Mutating a nanobody against a bacterial YheU family protein

An arginine projects from a helix of the target, a bacterial YheU family protein, and meets the CDR2 loop of a 125-residue nanobody. All structures and binding outcomes here are computed predictions, not measurements.

Target sequence: MEIPYTELSADALRGVIEEFISREGTDYGHQEFSLDEKIAAVMRQLQAREIILTFDAETESCNLVRVK

Starting nanobody: QVQLVESGGGLVQAGGSLRLSCAASGRTSSILGVGWFRQAPGKEREFVAAINFVTRSTYYADSVKGRFTISRDNAKNTVYLQMNSLKPEDTAVYYCAAIVEYREDLSYEEDYNYWGQGTQVTVSS

Structure prediction before any mutation:
Amino acid sequence: MEIPYTELSADALRGVIEEFISREGTDYGHQEFSLDEKIAAVMRQLQAREIILTFDAETESCNLVRVK
Amino acid sequence: QVQLVESGGGLVQAGGSLRLSCAASGRTSSILGVGWFRQAPGKEREFVAAINFVTRSTYYADSVKGRFTISRDNAKNTVYLQMNSLKPEDTAVYYCAAIVEYREDLSYEEDYNYWGQGTQVTVSS
Repeated sequence: MEIPYTELSADALRGVIEEFISREGTDYGHQEFSLDEKIAAVMRQLQAREIILTFDAETESCNLVRVK
Repeated sequence: QVQLVESGGGLVQAGGSLRLSCAASGRTSSILGVGWFRQAPGKEREFVAAINFVTRSTYYADSVKGRFTISRDNAKNTVYLQMNSLKPEDTAVYYCAAIVEYREDLSYEEDYNYWGQGTQVTVSS
């Protein structure tokens, strides 16, 4: 189920974003971006609801999902 | 609610150093960034430095770059401002402030939701 990303502390939110970036296996575009730049890009997508934060009750974990 | 308390201000000679602390309590999990602002007598309050808790990026006003360092102790809910090579023009009341909405530009005081009481820094020549 979707939860507001503001429910997470900054550190928890960063951790979820870092995992999401790692799972996608590519930079945003073909340029070398720093980790902080990639995190900022994900934060912009969360604010725009292009990516949403979801909670899985069975695993008790948070995930980021692209909206489509 | 978030409460912020500054400490570490005082009187110091030019060229000296001070470390300011900003201790947060209450609903600290909502904080996404902390900034330092300062106000000299008869002047408008101005941005000094900030740290984004999500990206961990730090930002500095041009007047303090290379002399001041902002840092965070995650375990203690405390943000520090290390001030080196202090000058008389650094004399001001220093305020810490917390933002609970994500912003990439942390220099706008209007975006900050919670403010400390301020701590006086006086740099003598």

That arginine, target Arg14, hydrogen-bonds to the backbone of binder Val54 and Thr55 and lies against binder Arg56 despite their like charges. Binder Leu32, Phe53 and Val54 gather around target Ala10, and binder Tyr102 rests on target Met43 and Gln47. Salt bridges join binder Arg72 to target Asp11 and binder Glu104 to target Arg44. All mutations are in the binder, each made on the baseline, the best design so far.

In terms of predicted binding, Ser29Val + Tyr102Gln is a large step backward from the baseline. Ser29 in CDR1 only grazes the target, whereas Tyr102 in CDR3 covers target Met43 and hydrogen-bonds through its backbone to Gln47. The variant has no reliable pose. Losing the aromatic ring is a plausible cause, though the two mutations cannot be separated.

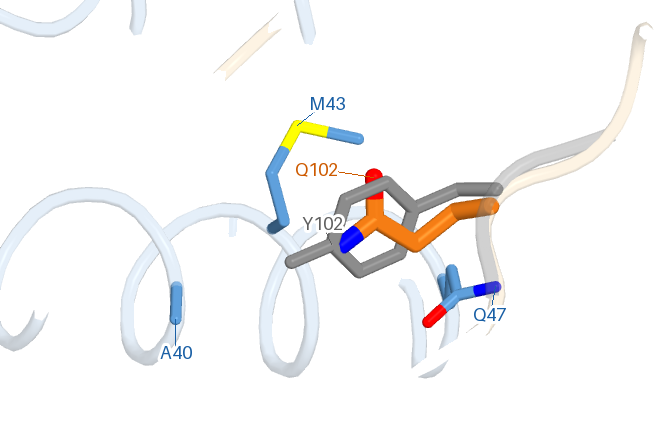
Tyr102Gln overlaid on the baseline pose, with the old side chain gray, the new one orange, and target Ala40, Met43 and Gln47 blue. In every panel, a dashed line is a polar contact in that particular model; a bond that most other predictions lack is treated as absent in the text.

With Ser29Glu + Glu104Trp, the binder is expected to bind far less tightly. Glu104 pairs with target Arg44, a salt bridge that neutral tryptophan cannot make, while position 29 acquires a charge at the rim of the site. No dependable complex emerges to show which matters more.

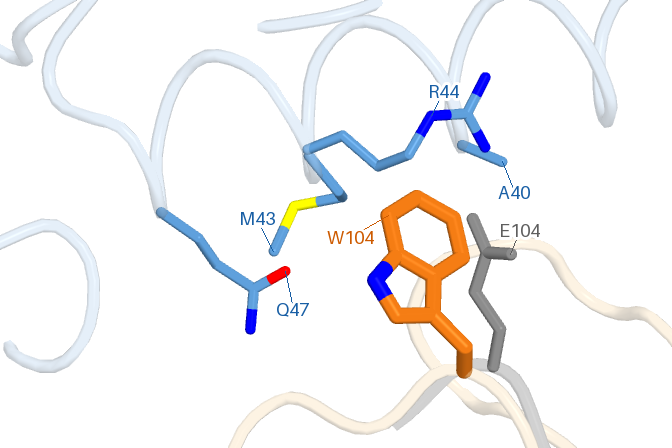
Glu104Trp overlaid on the baseline pose, near target Met43, Arg44 and Gln47.

A quick pass on Phe53Gly + Tyr102Gly predicts much weaker binding. The baseline sets one ring against target Ala10 and the other against Met43 and Gln47. Glycine removes both surfaces and makes the loops more flexible, which may be why the variant cannot be placed with confidence.

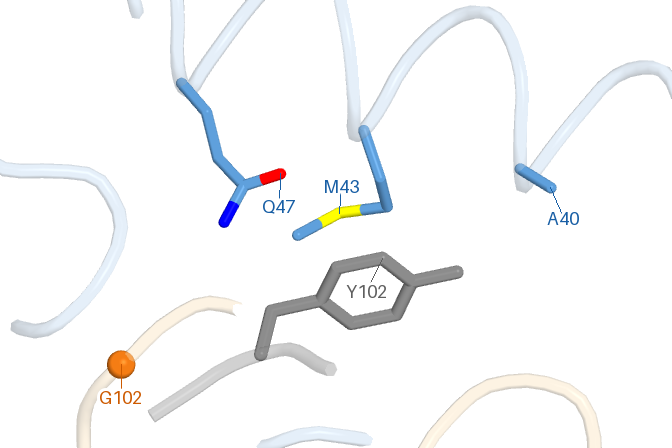
Tyr102Gly overlaid on the baseline pose, near target Ala40, Met43 and Gln47.

Predicted affinity for the Arg56Tyr + Tyr102Thr variant goes down sharply. Replacing Arg56 removes a positive charge beside target Arg14, but threonine is probably too short to cover target Met43 as tyrosine does. The pose is uncertain, and any benefit from easing the repulsion goes unseen.

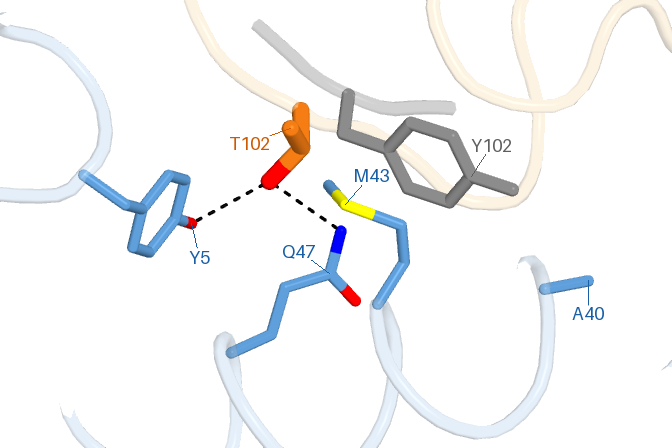
Tyr102Thr with target Tyr5, Ala40, Met43 and Gln47.

For modelled binding, Ser29Thr + Tyr102Met is a major setback. Threonine is a modest change at a marginal contact, so suspicion falls on position 102, where flexible methionine may not replace a flat ring against target Met43 and Gln47. There is no trustworthy pose to confirm this.

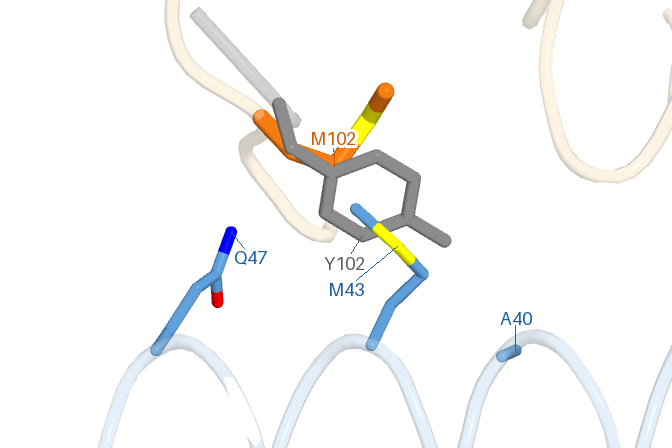
Tyr102Met with target Ala40, Met43 and Gln47.

With Thr55Gly + Arg56Leu, binding is expected to be much looser. In the baseline, Thr55 touches target Ala40 and offers its backbone to Arg14, against which binder Arg56 also rests. The variant finds no convincing position. Glycine can still make backbone hydrogen bonds, but these side chains may help hold CDR2 in the shape that allows them.

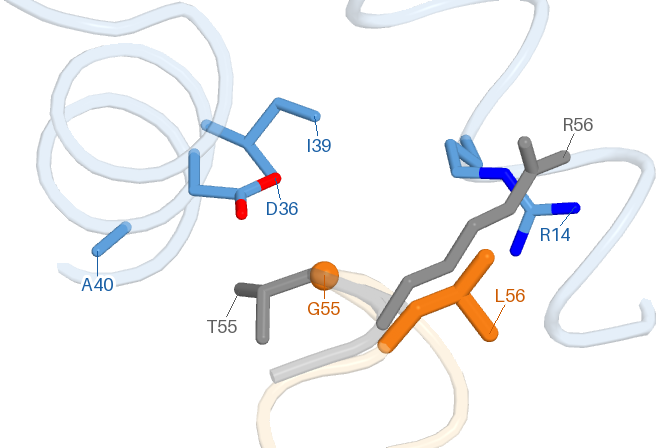
Thr55Gly + Arg56Leu with target Arg14, Asp36, Ile39 and Ala40.

On a quick pass, Phe53Trp + Tyr102Asp seems to hurt predicted binding badly. The ring beside target Ala10 grows, and the ring on target Met43 gives way to a short carboxylate that is costly to bury. Either could account for the lack of a reliable complex.

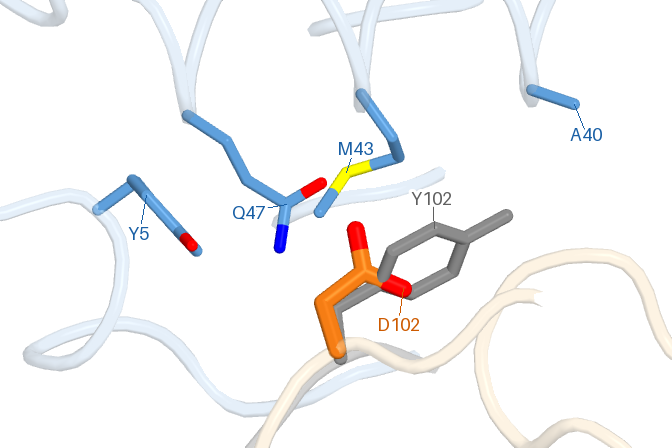
Tyr102Asp overlaid on the baseline pose, near target Tyr5, Met43 and Gln47.

Predicted affinity for the Leu32Arg + Glu104Asp variant falls steeply. A long, charged side chain replaces the nonpolar contact with target Ala10, and aspartate keeps the charge facing target Arg44 but shortens its reach. The new contacts cannot be read with confidence. The starting design remains the baseline.

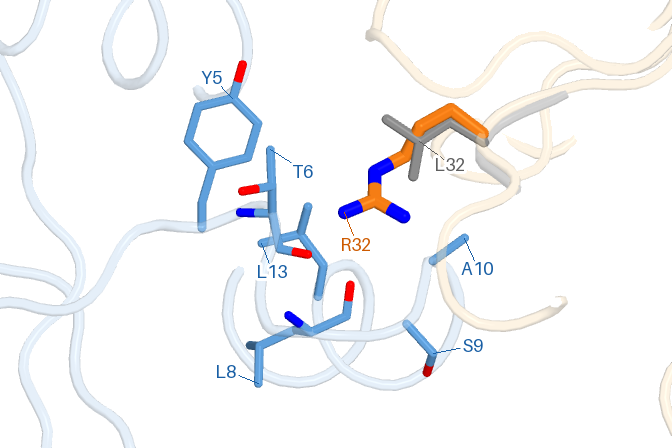
Leu32Arg overlaid on the baseline pose, near target Tyr5, Leu8, Ala10 and Leu13.

In terms of predicted binding, Leu32Tyr + Thr55Ser is a large improvement over the baseline. Where Leu32 meets only target Ala10, Tyr32 also lies against Tyr5 and Leu13 and hydrogen-bonds to the target backbone at Tyr5 and Leu8. Tyrosine appears to suit this junction of helix and loop, offering a ring for the nonpolar surface and a hydroxyl for the exposed main chain.

Binder Tyr102 also gains a backbone hydrogen bond to target Tyr5. Ser55 keeps the backbone bond to target Arg14 but loses contact with Ala40. The contacts point to Tyr32 as the likelier source of the gain, although it is not tested alone. Both mutations enter the baseline.

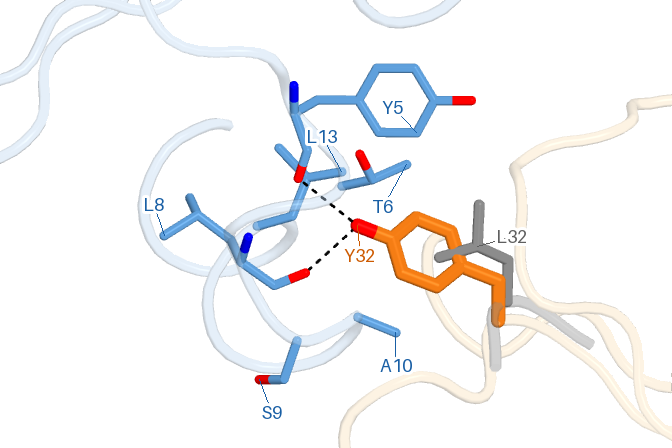
Leu32Tyr with target Tyr5, Leu8, Ala10 and Leu13.

With Ser55Thr + Ile99Ala, the binder is expected to bind more tightly. The restored threonine keeps the backbone bond to target Arg14 and adds contact with Ile39 and Ala40, plausibly through its extra methyl group. Elsewhere, binder Lys76 forms a salt bridge with target Asp11, while Tyr32 loses touch with target Leu13. Position 99 in CDR3 has no steady target contact before or after, so contacts do not explain any part it plays. Both mutations are carried forward.

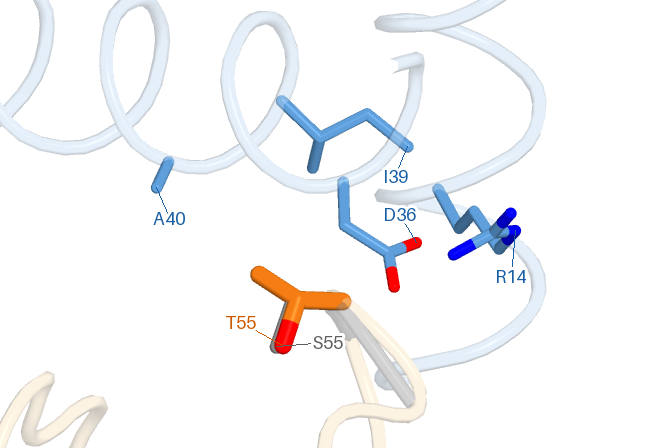
Ser55Thr with target Arg14, Asp36, Ile39 and Ala40.

A quick pass on Glu101Met + Glu104Trp indicates a heavy loss of computed binding. Glu101 merely brushes target Tyr5, but Glu104 holds the salt bridge to target Arg44. The variant trades both acidic CDR3 residues for hydrophobic ones and has no credible pose. As with the earlier tryptophan here, the missing charge pair is a reasonable suspect.

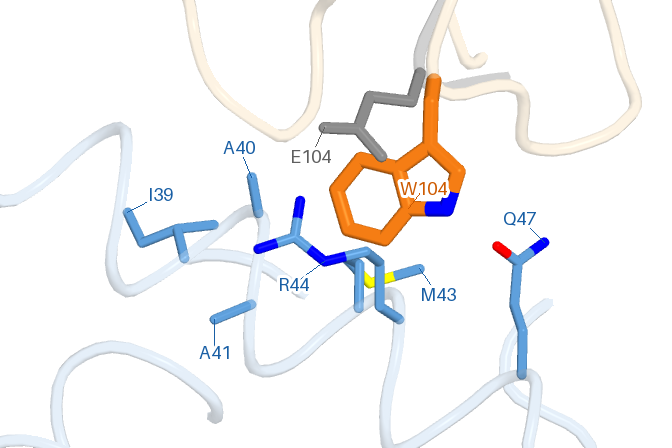
Glu104Trp overlaid on the baseline pose, near target Ala40, Arg44 and Gln47.

Predicted affinity for the Ser29Val + Tyr32Arg variant drops far below the baseline. Ser29 is still peripheral, while Tyr32 fits against target Tyr5, Thr6 and Ala10 and bonds to the nearby backbone. Arginine can donate hydrogen bonds, but it lacks the ring and brings a charge that this patch may not accommodate. The binding geometry is left unresolved.

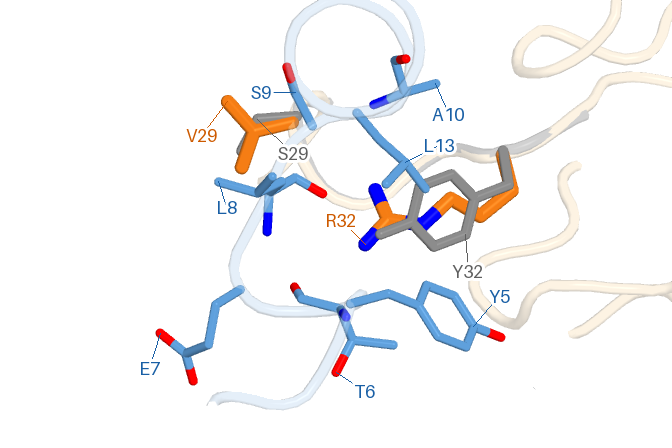
Ser29Val + Tyr32Arg overlaid on the baseline pose, near target Tyr5, Thr6, Leu8 and Ala10.

In modelled binding, Tyr32His + Val54Leu is a long step backward. His32 retains only the contact with target Ala10, apparently too short to reach the backbone that tyrosine bonds to. Leu54 keeps valine's contacts and adds target Leu13, Ile17 and Ile39, also pressing against Arg14, yet binder Thr55 loses its backbone bond to that arginine. The larger side chain may displace CDR2, or its extra contacts may simply fail to offset the loss at position 32.

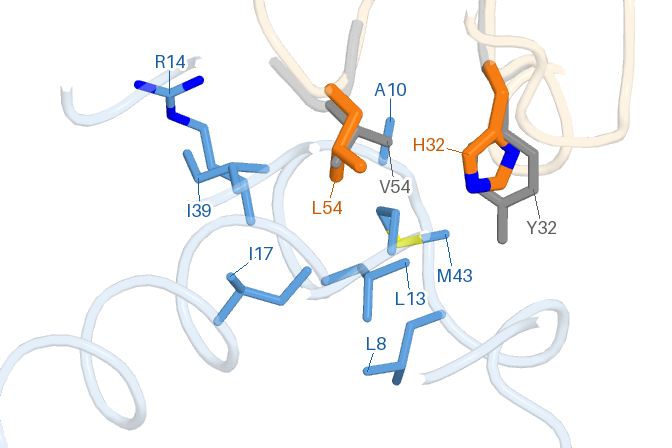
Tyr32His + Val54Leu with target Ala10, Leu13, Arg14, Ile17, Ile39 and Met43.

With Val54Arg + Tyr102Val, the binder is expected to hold the target much more weakly. Val54 occupies a nonpolar spot between target Ala10 and Met43, an unlikely home for a large cation. Valine at 102 probably cannot span target Tyr5 and Met43 as the ring does. No reliable arrangement is found.

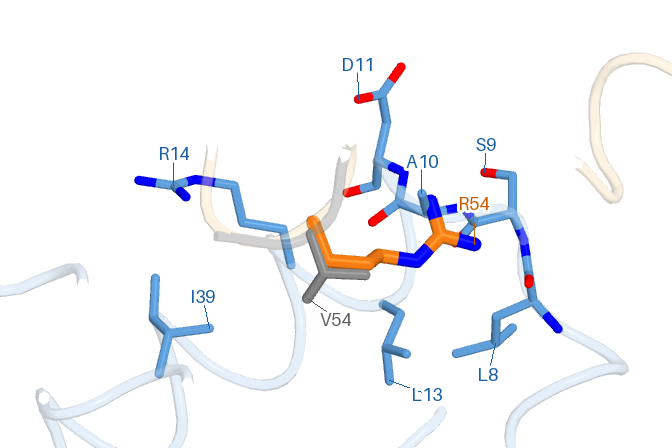
Val54Arg overlaid on the baseline pose, near target Ala10, Leu13, Arg14 and Ile39.

On a quick pass, Tyr32Phe + Val54Trp seems to damage predicted binding severely. Phenylalanine lacks the hydroxyl that bonds to the target backbone at Tyr5 and Leu8, and tryptophan may overfill valine's space by target Ala10 and Met43. With both changed and the pose in doubt, the value of the hydroxyl alone stays unknown.

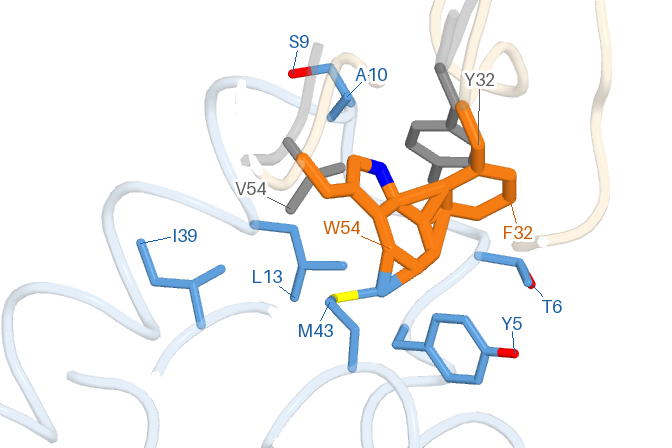
Tyr32Phe + Val54Trp with target Tyr5, Ala10, Leu13 and Met43.

Predicted affinity for the Ser29Ala + Ser57Asn variant stays about the same. Before and after, position 29 only skims target Ser9 and Ala10, and position 57 hardly reaches target Asp36. These edge positions appear to tolerate modest changes without profiting from them, and the baseline is kept.

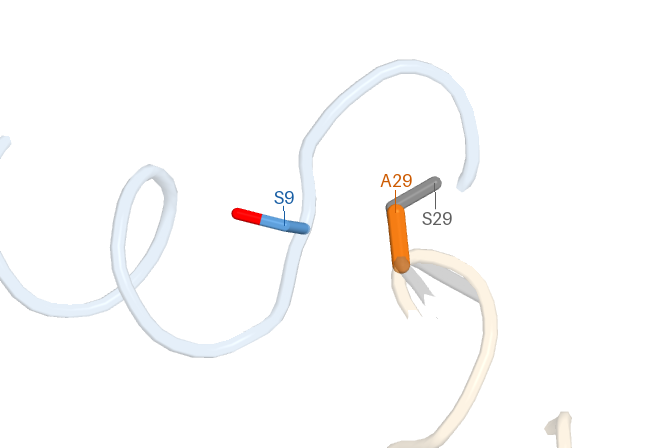
Ser29Ala with target Ser9.

The best design overall is the starting nanobody with Leu32Tyr + Ile99Ala, position 55 having returned to threonine. It is predicted to bind far better than the start, and its interface is modelled with confidence.

Final nanobody: QVQLVESGGGLVQAGGSLRLSCAASGRTSSIYGVGWFRQAPGKEREFVAAINFVTRSTYYADSVKGRFTISRDNAKNTVYLQMNSLKPEDTAVYYCAAAVEYREDLSYEEDYNYWGQGTQVTVSS

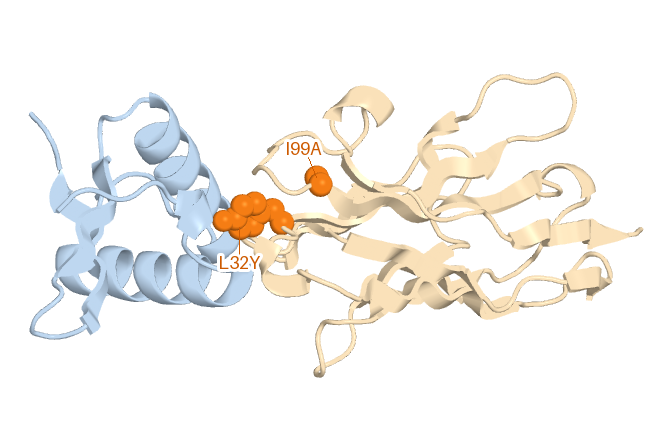
The final complex, with the target pale blue, the binder pale orange, and the side chains changed by Leu32Tyr + Ile99Ala as orange spheres.

Against this target, the predictions favor tyrosines at binder positions 32 and 102. The first lays its ring on target Tyr5, Thr6 and Ala10 and reaches the backbone with its hydroxyl, and the second covers target Tyr5 and Met43. In CDR2 they favor a compact, nonpolar Val54 between target Ala10 and Met43, and Thr55 against target Ile39 and Ala40, with both backbones available to target Arg14. Complementary charges complete the interface: binder Glu104 faces target Arg44, and the framework's Arg72 and Lys76 face target Asp11.

Because every variant carries two mutations, preferences at single positions remain inferences. Within that limit, the predictions argue against replacing either tyrosine, putting bulk or charge at 54, giving up glutamate at 104, or introducing glycine at loop positions that contact the target. They favor side chains that add contact while preserving the backbone hydrogen bonds and salt bridges.